The target was the sensory transduction regulator from Aquimarina, and the binder was a nanobody, with residues numbered sequentially along each chain.

Target sequence: MKTIILMLCMAFTMPMINAQTSSNSKVTVNYSSDDTGGKGYKVNISISNTDDTYTLKASFPSHKTDEVKKFLNNHLEAKMSKVYGSYAWNYNSKGEEGYKVKLRKGKLSVYLDKEALSIDLLEDLIDAFSDLRDLIKDK

Starting nanobody: QLQLVESGGGLVQAGGSMRLSCAASRNIINFIVGWHRQAPGKQRELVAKIEGGSTDYADSVKGRFTISRDNTKNTVYLQMNSLKVEDTAVYYCAAVDDEDMDFYWGQGTQVTVSS

Predicted structure:
């Protein structure tokens, strides 16, 4: 039925005011979306979202891979590269890695450097990856 | 981290043979590894790869080139026979880790085939 395993791992160091606390926030979310009624469609998604970085790792049924590739090509400005059936989108800003997205059959890896990306681009990408998560979860 | 170092390139006459080596800095048994080449003014192209026990070759080199791997030495080889002038290129060793999906490239070695 619903098998959403939400593992909320918060390394929350809000500046409690005094000089000692950091404003870093970390939210790690794990989804395991399967229909245990014997359908055999399984998705695992892990997200780590801090003040400095956003990462997303997903595993999903391999038949969704082409849909995910099309989505990424439509939403990422970086040029796709391919080596041995693995795909990568690397965006550099001012000589630094802005984002790095990697896809292969049934596996996705996303890294965003929040300090290297403009606010508008960062917001657009996080929204896009939220939509991508829904696409991956949809049979 | 993985470092790849190519060796064995150089000048060879058409019809000759040459063996390239790619030494990896650590165990690569679970990597997809192989060779690419880029001739002047052309796009980089796959030459040969090994994934597990399977090998694949570009049509232009089938029957002439043989890729092999010695896992005890963390080394990949490309045996190139019956070389043609069209084989002149910079040859790159490349690997992809199955787990983290990172791409690793060597610096390349020049192969020049003279007529």
């Amino acid at each position: 039925m619903k098998t959403i395993i939400l593992m909320l791992c918060m390394a929350f160091t809000m500046p409690m005011i005094n000089a000692q606390t950091s404003s870093n926030s970390k939210v790690t979310v794990n989804y395991s979306s399967d229909d245990t009624g014997g359908k055999g469609y399984k998705v695992n998604i892990s997200i780590s979202n801090t003040d400095d970085t956003y990462t997303l790792k997903a595993s999903f049924p391999s038949h969704k891979t082409d849909e995910v590739k099309k989505f990424l090509n439509n939403h990422l400005e970086a040029k796709m590269s391919k080596v041995y059936g693995s795909y990568a989108w690397n965006y550099n800003s001012k000589g630094e890695e802005g984002y790095k997205v990697k896809l292969r059959k049934g596996k996705l890896s996303v890294y965003l450097d929040k300090e290297a990306l403009s606010i508008d681009l960062l917001e657009d990408l996080i929204d896009a990856f939220s939509d991508l998560r829904d696409l991956i979860k949809d049979k | 981290q993985l470092q790849l170092v190519e060796s064995g390139g150089g000048l060879v006459q058409a019809g000759g043979s040459m063996r390239l080596s790619c030494a990896a800095s650590r165990n690569i048994i679970n990597f997809i590894v192989g060779w690419h080449r880029q001739a002047p003014g052309k796009q980089r192209e796959l030459v040969a790869k090994i994934e597990g026990g399977s090998t694949d070759y570009a049509d232009s080199v089938k029957g002439r080139f043989t890729i092999s791997r010695d896992n005890t030495k963390n080394t990949v080889y490309l045996q190139m026979n019956s070389l043609k002038v069209e084989d002149t290129a910079v040859y790159y060793c490349a690997a992809v880790d199955d787990e983290d999906m990172d791409f690793y490239w060597g610096q390349g070695t020049q192969v020049t085939v003279s007529s």

All structures and binding outcomes described here were predicted computationally rather than measured.

## Mutant 1: V96→A

In the starting nanobody, V96 of CDR3 rested against target V83 and Y84. Its replacement with alanine was expected to help, and the mutant became the current lead. A96 kept the contact with target Y84 but no longer reached V83, and the binder's framework residue L46 also lost touch with that tyrosine. Lost contacts do not explain a gain, although a smaller side chain may have eased crowding.

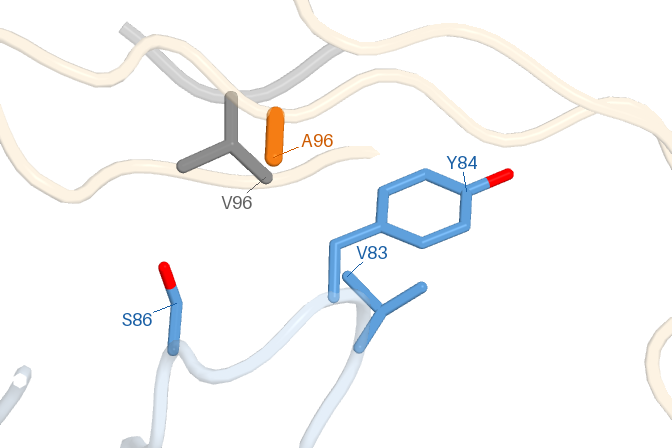
V96→A is shown with the old side chain in gray, the new one in orange, and target V83, Y84 and S86 in blue. Only one of the repeated predictions is pictured each time, with dashes for its possible hydrogen bonds; the description keeps to bonds found in a majority of the models.

## Mutant 2: G53→T

Binder G53, in CDR2, had no lasting contact with the target. Threonine here was expected to make little difference, and the current lead was retained. T53 likewise stayed off the interface, which probably accounted for the tolerance, though binder M101 picked up a contact with target L108.

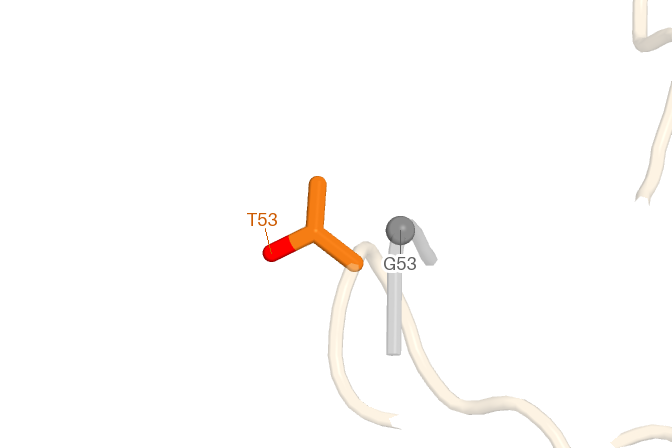
G53→T is shown with no target residue near enough to be drawn.

## Mutant 3: F103→L

The ring of binder F103, in CDR3, lay across target strand residues S81, K82, V83, S86, Y87 and A88. Exchanging it for leucine was expected to hurt severely, and the mutant could not be placed reliably on the target. Leucine is also hydrophobic, so this surface appeared to need the breadth and flatness of an aromatic ring.

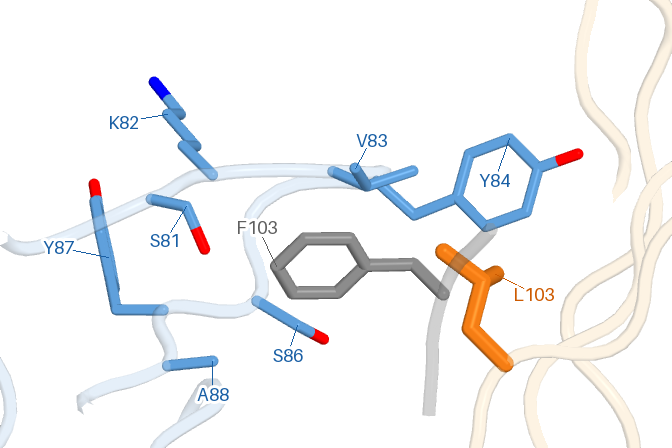
F103→L is shown beside target S81 to Y84 and S86 to A88.

## Mutant 4: M101→F/F103→L

The same leucine was paired with a replacement of binder M101, which lay along target K102, R104, K107 and S109. Together they were expected to hurt greatly, and no credible binding arrangement emerged. A ring at position 101 evidently did not make up for the one removed from 103, but its own effect remained unknown.

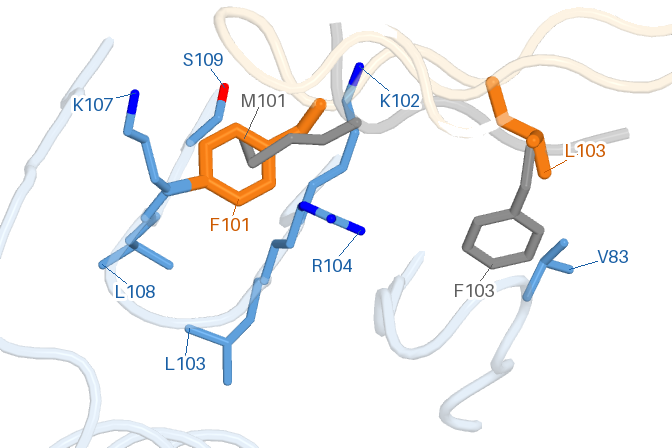
M101→F/F103→L is shown with target V83, K102 to R104 and K107 to S109.

## Mutant 5: K49→W/D98→E

Binder K49, in CDR2, touched target Y84, while D98 in CDR3 formed a salt bridge with target R104. This double replacement was expected to hurt badly and left the position of the nanobody uncertain. Tryptophan may have crowded the tyrosine, or the longer acid may have shifted CDR3, but neither was tested alone.

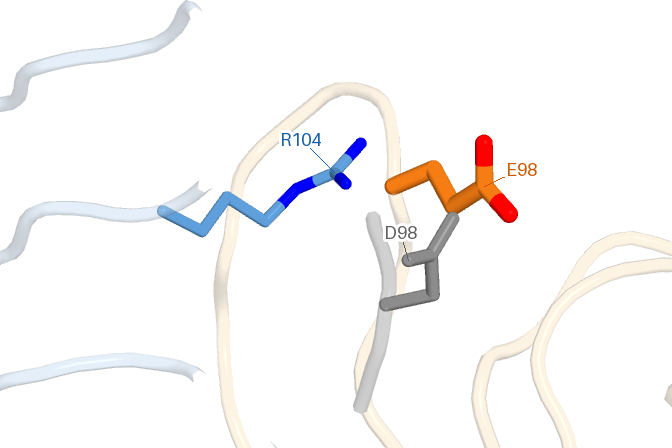
D98→E is shown next to target R104.

## Mutant 6: D100→S/F103→T

Binder D100 made a backbone hydrogen bond with target K102, and binder F103 covered the strands around target V83. The pair of replacements was expected to hurt. S100 only grazed target K102, and T103 retained just V83 from the patch beneath the ring. Binder L46 regained target Y84, and binder M101 reached target L103 and L108, but these additions apparently did not offset the losses.

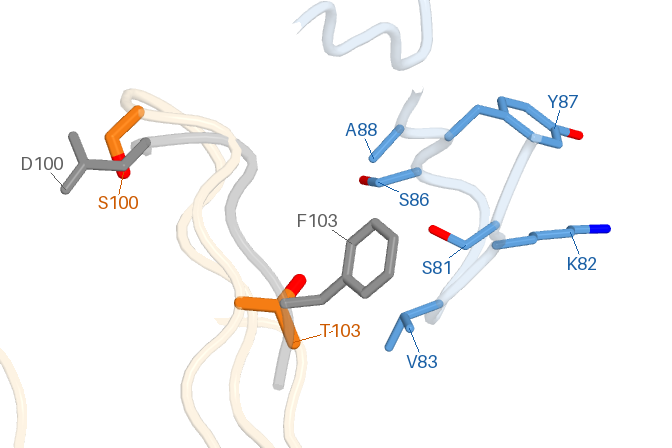
D100→S/F103→T is shown with target S81 to V83 and S86 to A88.

## Mutant 7: I29→V

Binder I29, in CDR1, made no persistent contact with the target. Shortening it to valine was expected neither to help nor to hurt, and the change was not kept. V29 also remained away from the target, as suits a neutral, conservative replacement. Binder M101 again gained target L108 without evident benefit.

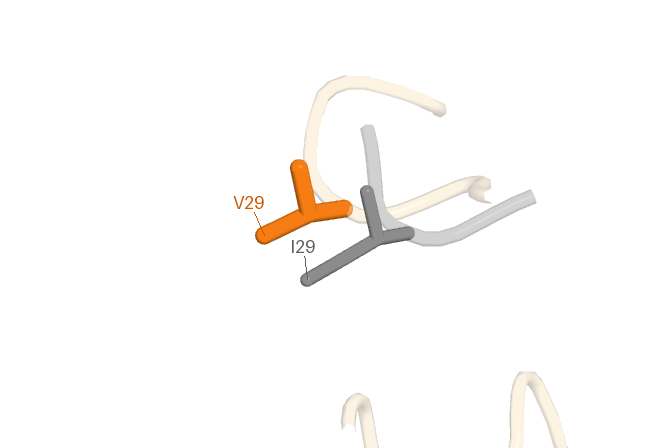
I29→V is shown without target residues, none being close enough to draw.

## Mutant 8: G34→V

In CDR1, binder G34 formed a backbone hydrogen bond with target Y84. Valine was expected to hurt severely, and no dependable complex was obtained. Because glycine has no side chain, it probably left room for the tyrosine to approach the backbone, and a branched residue would have filled that space.

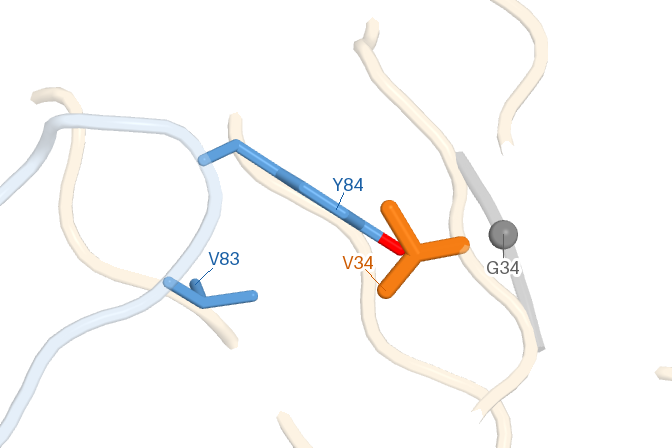
G34→V is overlaid on the earlier design's pose, with target V83 and Y84.

## Mutant 9: F103→T

Threonine alone now replaced binder F103, the residue spanning target S81 to V83 and S86 to A88. This was expected to hurt greatly, and the nanobody had no well-defined placement. A small polar side chain presumably could not cover the patch. The milder result of mutant 6 suggested that D100→S had softened the loss, for reasons the contacts did not make clear.

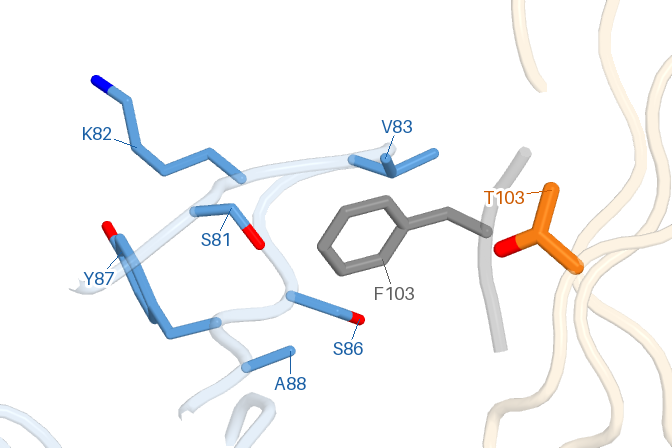
F103→T is shown against target S81 to V83 and S86 to A88.

## Mutant 10: A95→D/A96→L

Of these adjacent CDR3 alanines, A95 only brushed target Y84, whereas A96 sat against it. Replacing both was expected to hurt badly. D95 found no stable partner, and L96 still touched the tyrosine. Binder F103 lost target S81, K82 and Y87, although binder E51 gained a salt bridge with target R104, and binder L46 and M101 reached target Y84 and L103, respectively. Added bulk, added charge or both may have displaced CDR3 and partly lifted its aromatic ring.

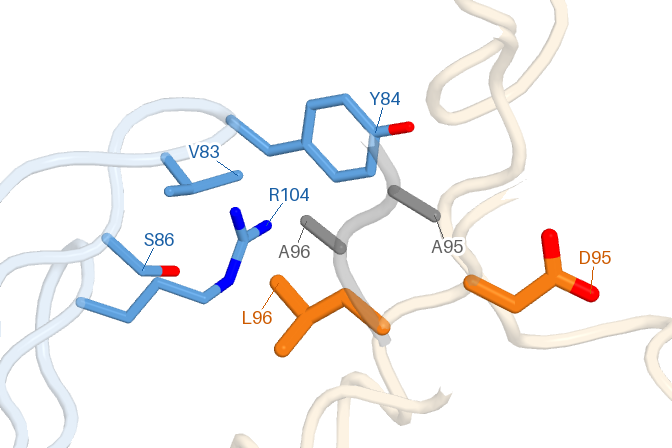
A95→D/A96→L is shown with target V83, Y84, S86 and R104.

## Mutant 11: A94→T/F103→I

Binder A94, in CDR3, both touched target Y84 and made a backbone hydrogen bond with it, while binder F103 covered the neighbouring strands. Branched residues at these positions were expected to hurt severely, and no trustworthy complex resulted. Judging by earlier mutants, removal of the ring could have sufficed, so the effect of T94 was unresolved.

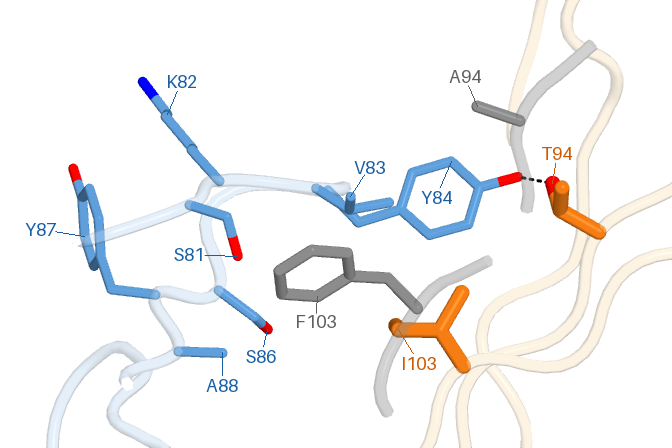
A94→T/F103→I is shown beside target S81 to Y84 and S86 to A88.

## Mutant 12: A94→L/D98→N

This mutant enlarged binder A94, next to target Y84, and neutralized binder D98, the salt-bridge partner of target R104. The combination was expected to hurt greatly and gave no settled binding mode. Leucine plausibly obstructed the tyrosine, although a contribution from the asparagine could not be excluded.

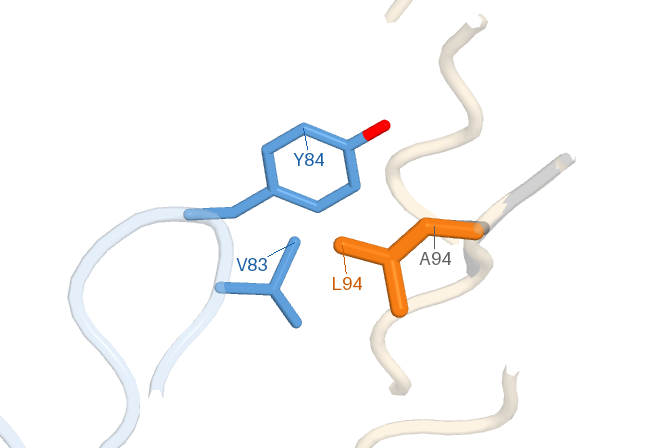
A94→L is overlaid on the earlier design's pose, with target V83 and Y84.

## Mutant 13: G34→Y/A94→W

Binder G34 and A94 each held target Y84 through a backbone hydrogen bond. Large aromatic residues at both sites were expected to hurt badly, and the nanobody could not be positioned with any certainty. The new rings probably occupied the space needed by the target's own ring.

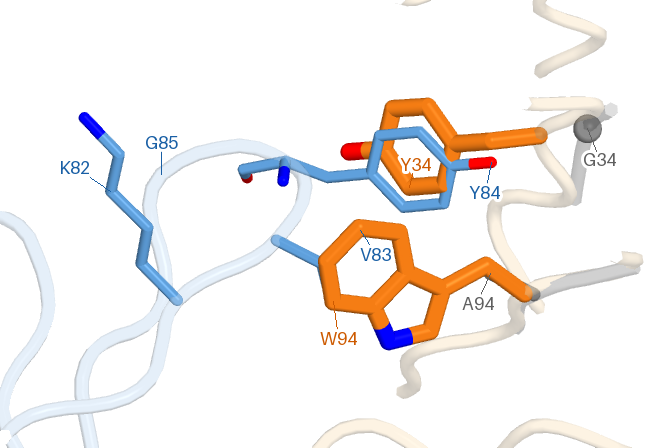
G34→Y/A94→W is overlaid on the earlier design's pose, with target K82 to G85.

## Mutant 14: G53→T/D98→K

Threonine was tried again at binder G53, off the interface, together with a charge reversal at binder D98, which had paired with target R104. These replacements were expected to help greatly, and the mutant became the current lead. T53 still made no lasting contact, K98 lay against target R104 without a salt bridge, and binder M101 gained target L103.

Since G53→T alone had been neutral, D98→K was the likelier cause. Charge pairing could not explain it, as lysine and arginine are both positive. The long aliphatic stem of lysine may instead have lain along the arginine and let CDR3 settle more favorably.

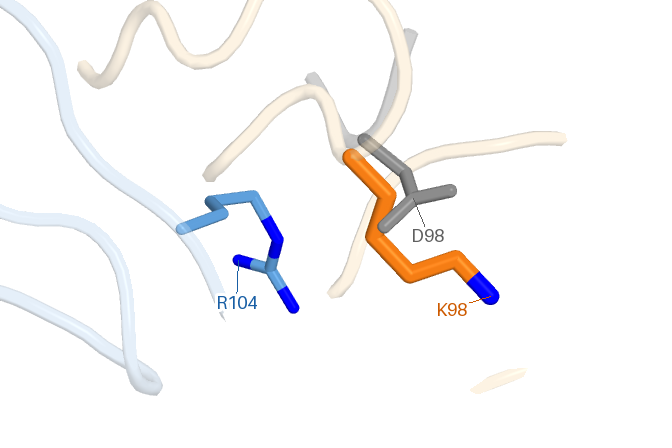
D98→K is shown next to target R104.

## Mutant 15: I32→M/A94→H

In the current lead, I32 of CDR1 and A94 both touched target Y84, the latter also through its backbone hydrogen bond. Changing them together was expected to hurt severely, and no convincing complex was found. Crowding of the tyrosine by histidine would fit the other mutants at position 94, but methionine may have shared the responsibility.

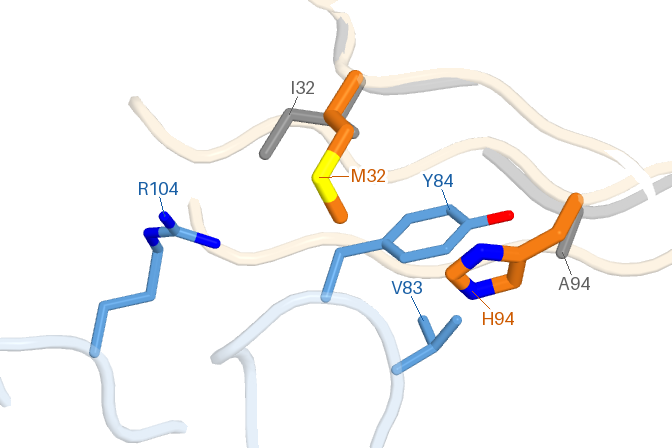
I32→M/A94→H is overlaid on the earlier design's pose, with target V83, Y84 and R104.

## Mutant 16: K98→D/F103→I

Binder K98, lying against target R104, was returned to aspartate, and isoleucine replaced binder F103 on the strands around target V83. The pair was expected to hurt greatly. D98 restored the salt bridge, but I103 reached only target V83, and binder D102 lost its salt bridge with target K100. Both replacements probably contributed, since one reversed an apparent gain and the other removed the ring.

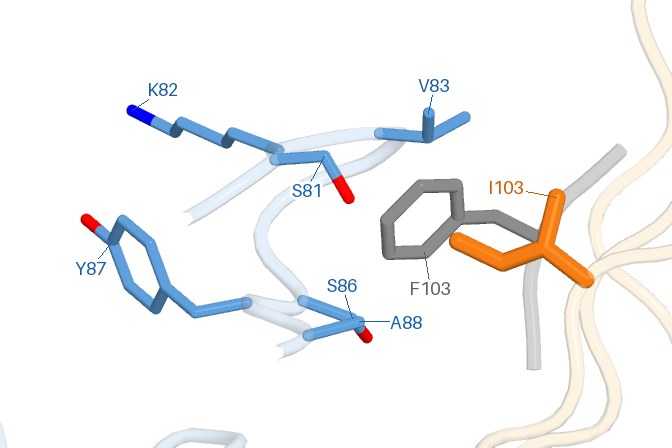
F103→I is shown against target S81 to V83 and S86 to A88.

## Mutant 17: M101→S/F103→D

Binder M101 lay along target K102, L103, R104, K107 and S109, while binder F103 covered the patch around target V83 and Y87. Small polar residues in their place were expected to hurt severely, and no reliable arrangement remained. The likely reason was the loss of nonpolar surface from CDR3, perhaps compounded by the cost of burying an aspartate.

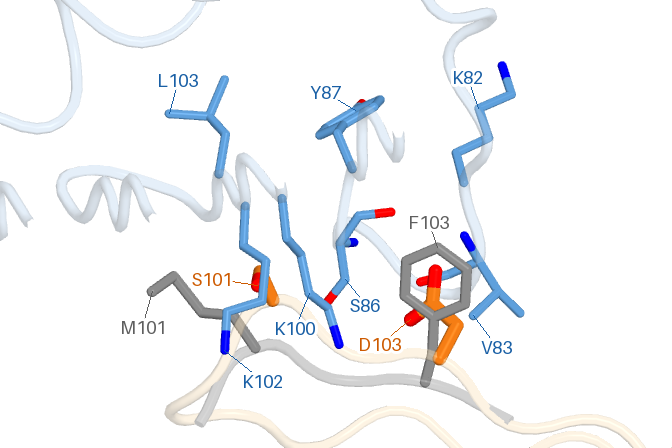
M101→S/F103→D is overlaid on the earlier design's pose, with target K82, V83, S86, Y87, K100, K102 and L103.

## The resulting design and the target's preferences

The best design was mutant 14, which carried G53→T/V96→A/D98→K and was predicted to bind far better than the starting nanobody, with a confidently modelled interface.

Final sequence: QLQLVESGGGLVQAGGSMRLSCAASRNIINFIVGWHRQAPGKQRELVAKIEGTSTDYADSVKGRFTISRDNTKNTVYLQMNSLKVEDTAVYYCAAADKEDMDFYWGQGTQVTVSS

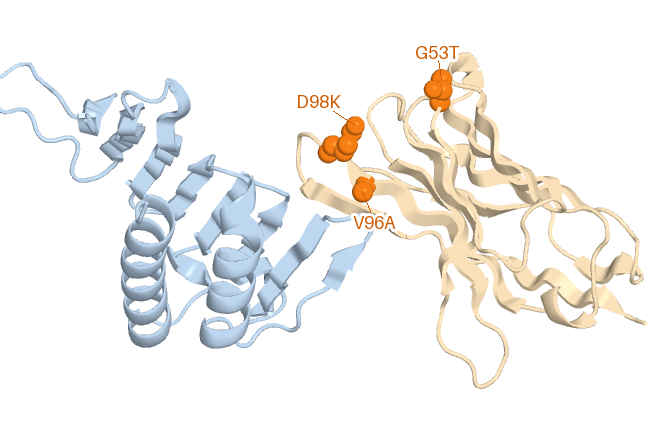
The final complex is shown with the target in pale blue, the binder in pale orange, and the side chains of G53→T/V96→A/D98→K as orange spheres.

The predictions favored a binder that made room for target Y84. Binder I32, H36, K49, A94 and A96 surrounded this loop residue, with hydrogen bonds from H36 and backbone hydrogen bonds involving G34 and A94. Glycine was preferred at binder position 34 and alanine at 96. Alanine also appeared best at 94, although larger residues were tried there only in combination.

On the target strands, the predictions favored an aromatic ring at binder position 103, supported by binder W105 against target V83. The flexible, nonpolar binder M101 covered the region around target K102 and R104, though it was never replaced alone. Nearby, binder D102 formed salt bridges with target K100 and K102, and binder E99 and D100 made backbone hydrogen bonds with target K107 and K102, respectively. Despite this basic surface, lysine appeared preferable to aspartate at binder position 98, while the replacements tried alone at 29 and 53 mattered little. The changes to avoid were added bulk around target Y84 and the exchange of binder F103 for an aliphatic or polar residue.